The target is a putative zinc-dependent protease with an MMP-like domain, from Microbacteriaceae. Its binding site is largely helical, with nonpolar and aromatic side chains lying among many acidic ones.

Target sequence: MSLELSPEEFEEIVADELDELPEEMVEGLDNVVFVTEDRPEDGSLDLLGLYDGVALTERGQYGFGELPDRIVLYREPLLAIAADLDELRDEIHVTLVHEIAHFYGIDDDQLHELGWA

The starting design is a helical minibinder of 92 residues: MSEEEFERHKRGASSLTDEALDRYLADPSLEKQLIAVLVVLYLLADPSFLEEAHKIAVEKMRERGIPEYLIEELEEEYEEAKEFFEERERRR

Structure prediction before any mutation:
Amino acid sequence: MSLELSPEEFEEIVADELDELPEEMVEGLDNVVFVTEDRPEDGSLDLLGLYDGVALTERGQYGFGELPDRIVLYREPLLAIAADLDELRDEIHVTLVHEIAHFYGIDDDQLHELGWA
Amino acid sequence: MSEEEFERHKRGASSLTDEALDRYLADPSLEKQLIAVLVVLYLLADPSFLEEAHKIAVEKMRERGIPEYLIEELEEEYEEAKEFFEERERRR
């Protein structure tokens, strides 16, 4: 039996994990919102999260009134890979840090070198 | 963690740290960004690699003459990262 959570229960867990992240990492985020969605637009179960925005290192002309960048966590993909709540929290943690890394200009090749792909 | 995997992580940590330091040295107003990137490194590290990641970061900061108050700030973040992983282990 796979792990099952309502969207609201999932959102609460994501918020809890976000609150546990170091203040230094989170306070540096500018104009970024965290959202949860059931799954990617194409219905894929392969995408756990998404950073949709402009990395800090690329913000030379980023001005007042810009729409917020989004960090999205996808409920169904994450529930599909987690065997229990502890594993789900670990996967949410890794996904959050991964997408936040993109905000700070760390690309996928660098993440691969650190053991995250 | 295998020795090959550990060495790959060391190269990754070194490269990332060098890039973050290069950006800071080019523009010291980016000190918050320097610390944030290194905290990301710590949270992405396998817990068994965390201590080595910190040694690499501090060694490079000192080699480059980074102000001591920033090294002290990073030390605080390292201790928080250790506590984070220890707390999660206790909850299992």
């Amino acid at each position: 039996m796979s792990l099952e959570l309502s969207p609201e229960e999932f959102e609460e867990i994501v918020a809890d994990e976000l609150d546990e992240l170091p203040e230094e990492m989170v306070e540096g985020l500018d104009n970024v919102v965290f959202v949860t969605e059931d799954r990617p637009e194409d219905g894929s179960l392969d995408l756990l999260g998404l950073y949709d925005g402009v990395a800090l290192t690329e913000r030379g002309q980023y001005g007042f009134g810009e729409l917020p960048d989004r960090i999205v966590l996808y409920r169904e993909p994450l529930l599909a890979i987690a065997a229990d709540l502890d594993e789900l929290r670990d996967e949410i943690h890794v996904t959050l840090v991964h997408e936040i890394a993109h905000f700070y200009g760390i690309d996928d090749d660098q993440l691969h070198e650190l053991g995250w792909a | 963690m295998s020795e090959e995997e550990f060495e790959r992580h060391k190269r990754g940590a070194s490269s990332l740290t060098d890039e973050a330091l290069d950006r800071y040295l080019a523009d010291p107003s980016l000190e918050k960004q320097l610390i944030a990137v290194l905290v990301v490194l710590y949270l992405l590290a396998d817990p068994s690699f965390l201590e080595e990641a910190h040694k690499i970061a501090v060694e490079k900061m000192r080699e480059r003459g980074i102000p001591e108050y920033l090294i002290e700030e990073l030390e605080e973040e390292y201790e928080e990262a250790k506590e984070f992983f220890e707390e999660r282990e206790r909850r299992r």

All structures here are computed, and so is every verdict on whether a substitution strengthens binding, weakens it or leaves it alone.

Binder helix 2 lies against target P22, M25, V97, A101 and Y104. Helix 1 meets the target between I106 and L114, while arginines near the binder's C-terminus pair with target E17, E20 and D90. Each mutant is made from, and compared with, the best design so far, and only predicted improvements are carried forward.

## Mutant 1: R8K, R11K, L16A

In binder helix 1, R8 rests against target E113, R11 grazes the same glutamate, and L16 contacts target I106. Replacing all three is predicted to leave binding about the same. K8 only brushes E113, K11 has no lasting partner, and A16 just reaches target Q110, so the original contacts seem to contribute little.

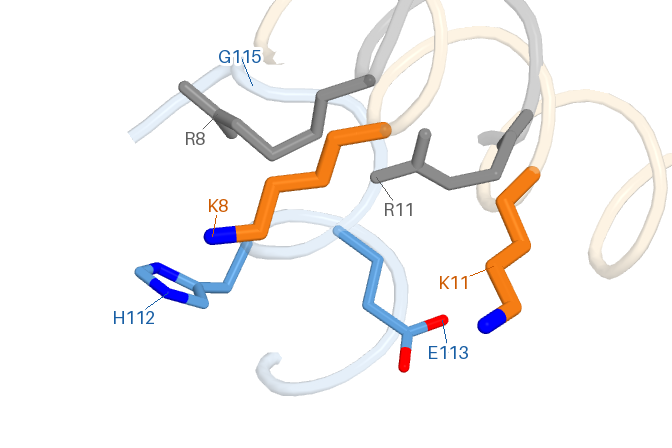
R8K and R11K near target H112, E113 and G115, with old side chains gray, new ones orange and target residues blue. The close-ups each come from a single predicted structure, whose polar contacts are dashed; only those that persist from model to model count as bonds in the text.

## Mutant 2: K32E

This substitution reverses the charge of a helix 2 lysine that lightly touches target E24. The predicted effect is neutral. E32 makes no steady contact, and may stay far enough from the acidic surface to escape repulsion.

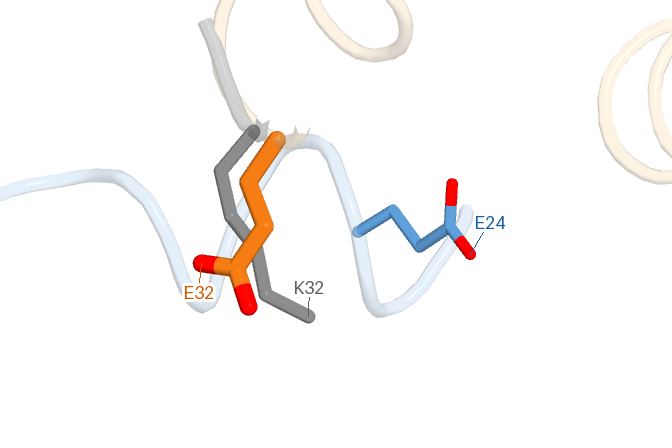
K32E beside target E24.

## Mutant 3: R91K

Binder R91, in helix 4, forms a salt bridge with target E20. With lysine in its place, the design is predicted to bind about as well. The bridge survives, suggesting that either positive side chain serves.

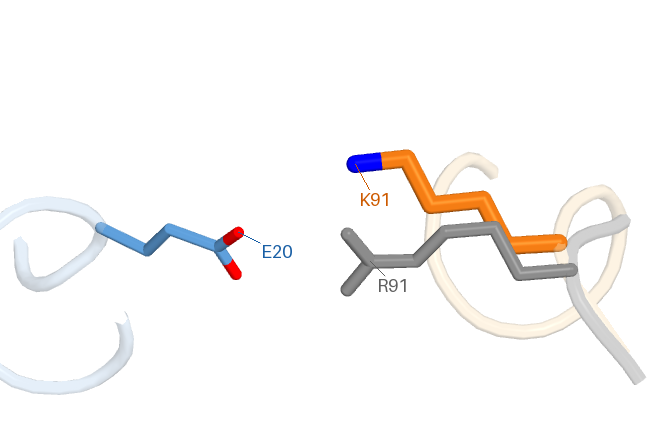
R91K with target E20.

## Mutant 4: A36S

Serine adds a hydroxyl where A36 of helix 2 lies against target Y104. Predicted binding hardly moves. S36 keeps that contact, probably because it is still small. Elsewhere, binder L44 loses its backbone hydrogen bond to target W116, and binder R88 its salt bridge to E20, at no evident cost.

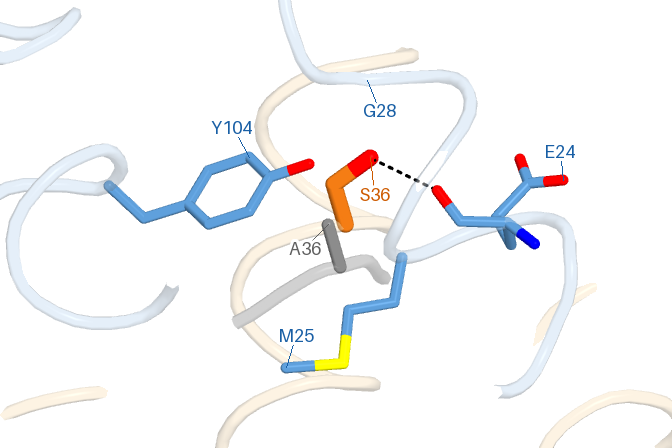
A36S among target E24, M25, G28 and Y104.

## Mutant 5: Q33M, V39M, F84T

In helix 2, Q33 contacts target L56, and V39 contacts P22 and M25; in helix 4, F84 leans on target H93. Together the substitutions have no appreciable predicted effect. M33 retains L56, M39 trades M25 for E24, and T84 loses touch with the target, while binder R23 gains a hydrogen bond to the Y104 backbone. Gains and losses may cancel, or each may be minor.

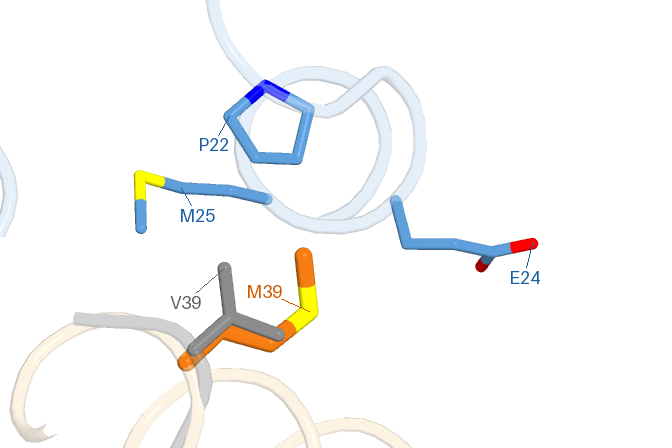
V39M with target P22, E24 and M25.

## Mutant 6: F84W

The binder ring that rests on target H93 is enlarged. Binding is predicted to hold steady. W84 also meets H93, so the extra surface apparently adds little; the backbone hydrogen bond from binder L44 to target W116 disappears.

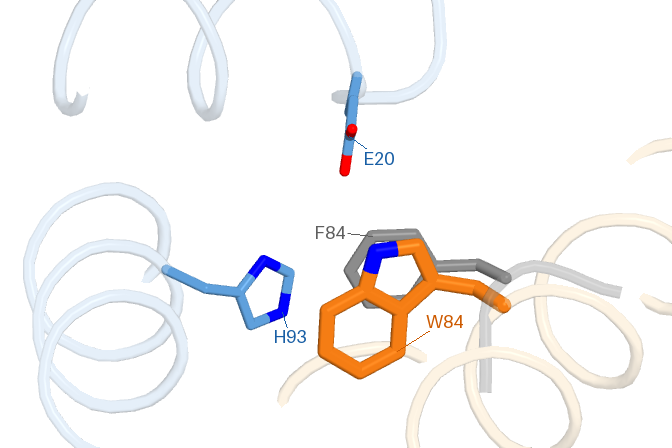
F84W near target E20 and H93.

## Mutant 7: R8Y

Tyrosine replaces the helix 1 arginine lying against target E113. The mutant is predicted to bind neither better nor worse. Y8 reaches target H112 as well as E113, but binder H9 loses its hydrogen bond to the L114 backbone, perhaps offsetting the wider contact.

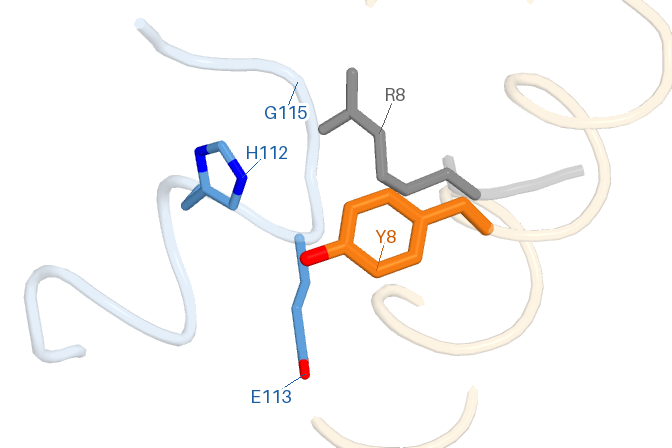
R8Y alongside target H112, E113 and G115.

## Mutant 8: D46P

Binder D46 sits in the loop after helix 2, with no persistent target contact. Proline here is predicted to boost binding, and is carried forward. P46 only skims target L114 and G115, which hardly explains the gain. It may stiffen the loop, and removing a negative charge may also help against an acidic target.

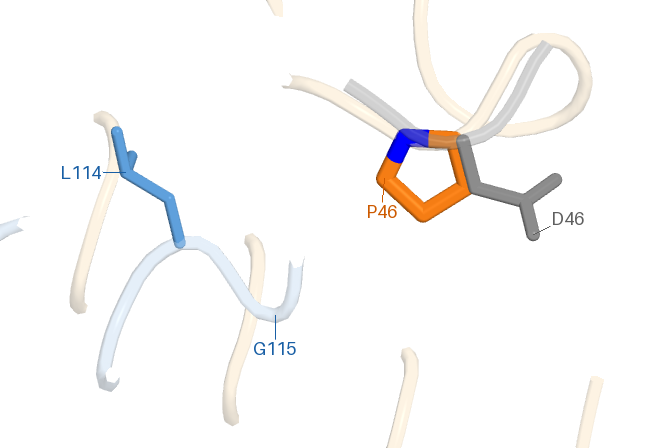
D46P near target L114 and G115.

## Mutant 9: R92I

The binder's terminal arginine, salt-bridged to target D90, becomes isoleucine. The predicted effect is negative, so R92 stays. I92 finds no stable partner, and neighboring R91 also loses its bridge to target E20. A nonpolar side chain cannot pair with a carboxylate, and the end of the binder probably loses its tether.

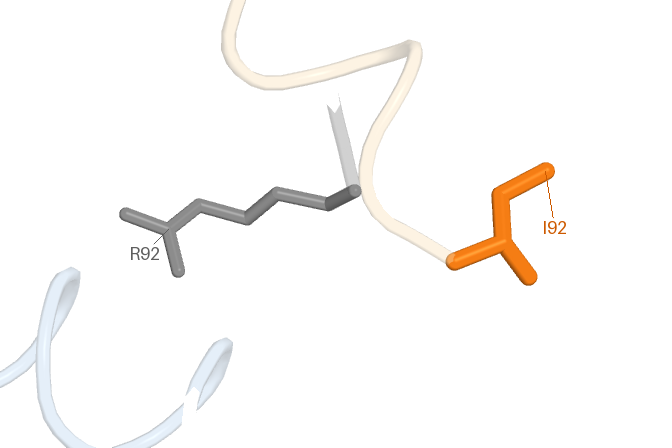
R92I, with the old binder laid onto the new pose and no target residue close enough to draw.

## Mutant 10: G12A

A methyl group is added to G12 of helix 1, which lies just within reach of target E113 and L114. This mutant is predicted to bind worse and is set aside. A12 sits more fully against both residues, and binder L44 picks up target L111, so the contacts do not account for the loss. Possibly glycine allows a close approach that a methyl group disturbs.

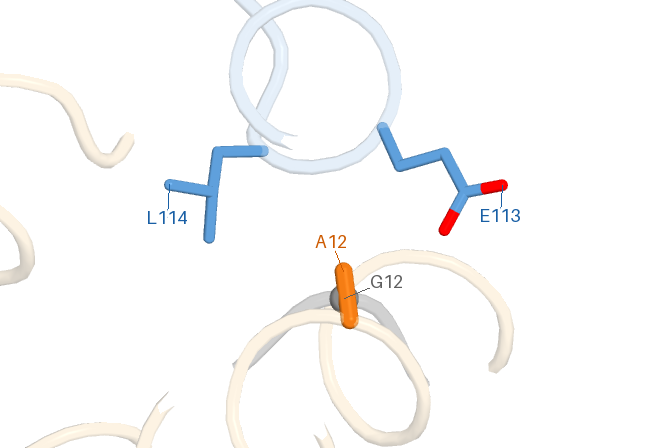
G12A with target E113 and L114.

## Mutant 11: L43Y

Near the end of helix 2, L43 nestles against target P22, M25 and V97. With tyrosine the design is predicted to bind better, and it becomes the best design so far. Y43 keeps those partners and adds target H93, while contacts of binder V40 with Y104 and binder L44 with L111 reappear. The larger ring probably fills this mostly nonpolar patch more completely.

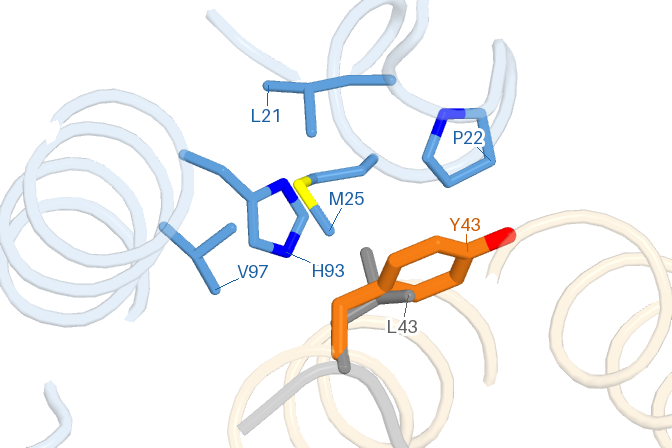
L43Y among target L21, P22, M25, H93 and V97.

## Mutant 12: Q33W, E76R, E77A

Binder Q33 touches target L56. In helix 4, E76 has no steady partner, while E77 lies against the like-charged target E24. The predicted effect is positive, and all three substitutions are kept.

W33 rests on target T57 and hydrogen-bonds to the Y104 backbone, A77 only grazes E24, and R76 stays out of contact. Binder K32 gains a salt bridge to target E27, although binder V37 leaves Y104 and binder E80 now lies near E24. The indole's hydrogen bond, relief of repulsion and a less negative binder are all plausible causes, but none is tested alone.

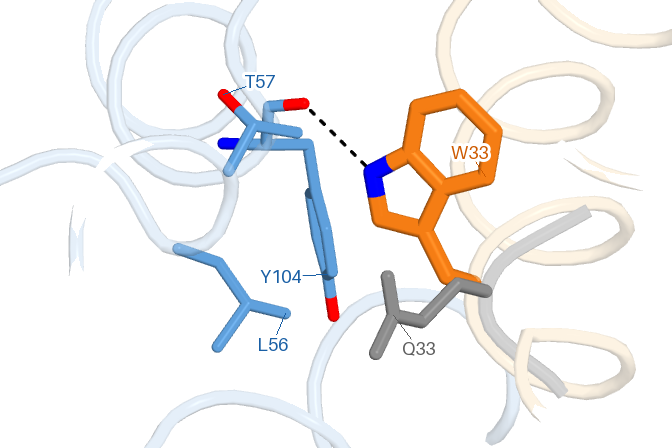
Q33W with target L56, T57 and Y104.

## Mutant 13: L16I, L44A, E80V

Binder L16 contacts target I106, and E80 of helix 4 sits near the like charge of target E24. L44, ending helix 2, touches target V97 and W116, with a backbone hydrogen bond to the latter. The combination leaves predicted binding much as it was.

I16 extends to target Q110 and L114, V80 makes no lasting contact, and A44 touches only W116, without the hydrogen bond. Binder H9 gains hydrogen bonding to the E113 backbone, and binder S15 to Q110. A closer fit along helix 1 may balance the lost contacts.

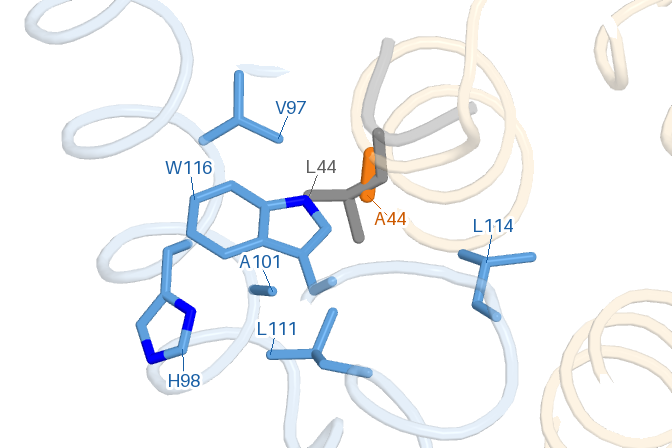
L44A among target V97, H98, A101, L111, L114 and W116.

## Mutant 14: R23K

Lysine replaces the helix 1 arginine that rests on target T57. No real change in binding is predicted. K23 scarcely reaches T57, suggesting that this contact matters little.

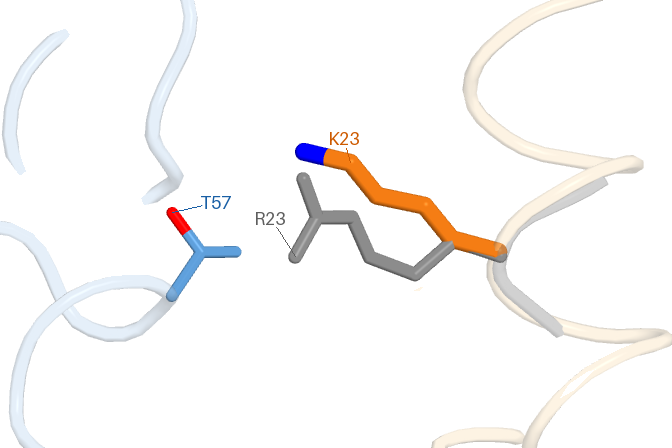
R23K beside target T57.

## Mutant 15: L44A

The binder leucine that meets target V97 and W116 is now shortened on its own. The substitution is predicted to preserve binding. A44 still touches W116 but loses V97 and the backbone hydrogen bond, while binder H9 gains a hydrogen bond to the E113 backbone. The leucine thus appears dispensable even without L16I and E80V.

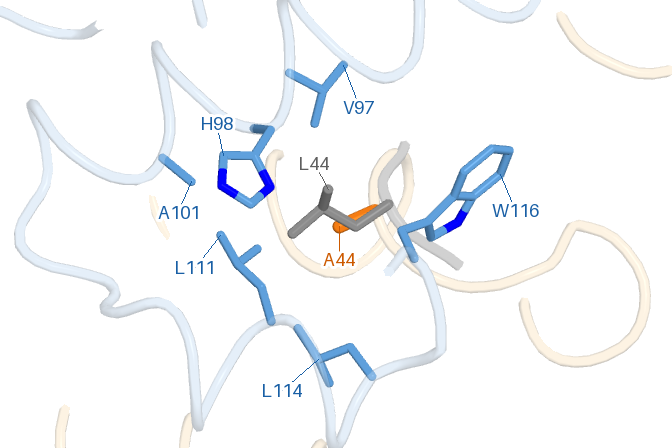
L44A with target V97, H98, A101, L111, L114 and W116.

## Mutant 16: A45M

Binder A45, in the loop after helix 2, has no regular contact with the target. Methionine is neutral in its predicted effect. M45 reaches target L114, but that contact may only repay the cost of ordering a flexible side chain.

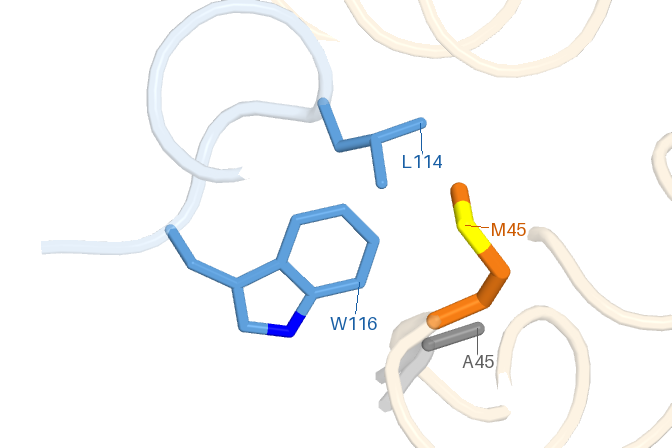
A45M near target L114 and W116.

## What the target wants

The best design overall is mutant 12, which carries Q33W, L43Y, D46P, E76R and E77A. It is predicted to bind far better than the start, with a confidently modelled interface.

Final sequence: MSEEEFERHKRGASSLTDEALDRYLADPSLEKWLIAVLVVLYYLAPPSFLEEAHKIAVEKMRERGIPEYLIEELERAYEEAKEFFEERERRR

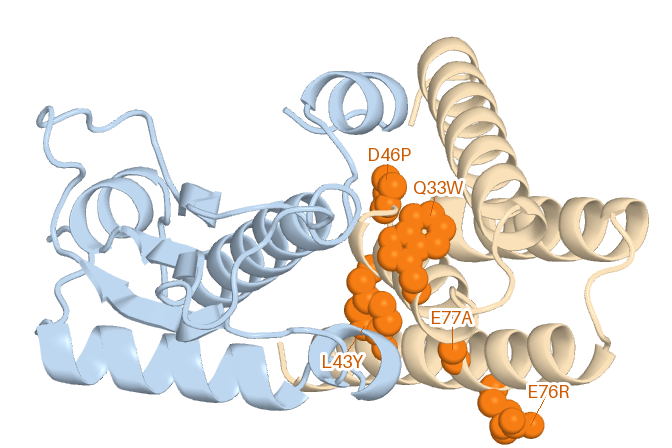
The final complex, with the target pale blue, the binder pale orange and side chains that differ from the start as orange spheres.

The predictions favor a nonpolar face on binder helix 2, including V39 and V40, with tyrosine at 43 spanning target P22, M25, H93 and V97, and proline at 46 in the following loop. They also favor, as a group, tryptophan at 33, arginine at 76 and alanine in place of the glutamate at 77 that faces target E24.

At the binder's C-terminus, the favored designs set positive side chains at 88, 91 and 92 against target E17, E20 and D90, with lysine serving as well as arginine at 91. The changes to avoid, by prediction, are trading the charge at 92 for a nonpolar side chain and enlarging glycine 12, even to alanine. Binder positions 8, 23, 36, 44, 45 and 84 tolerate the substitutions tried, and added contact alone does not ensure better predicted binding.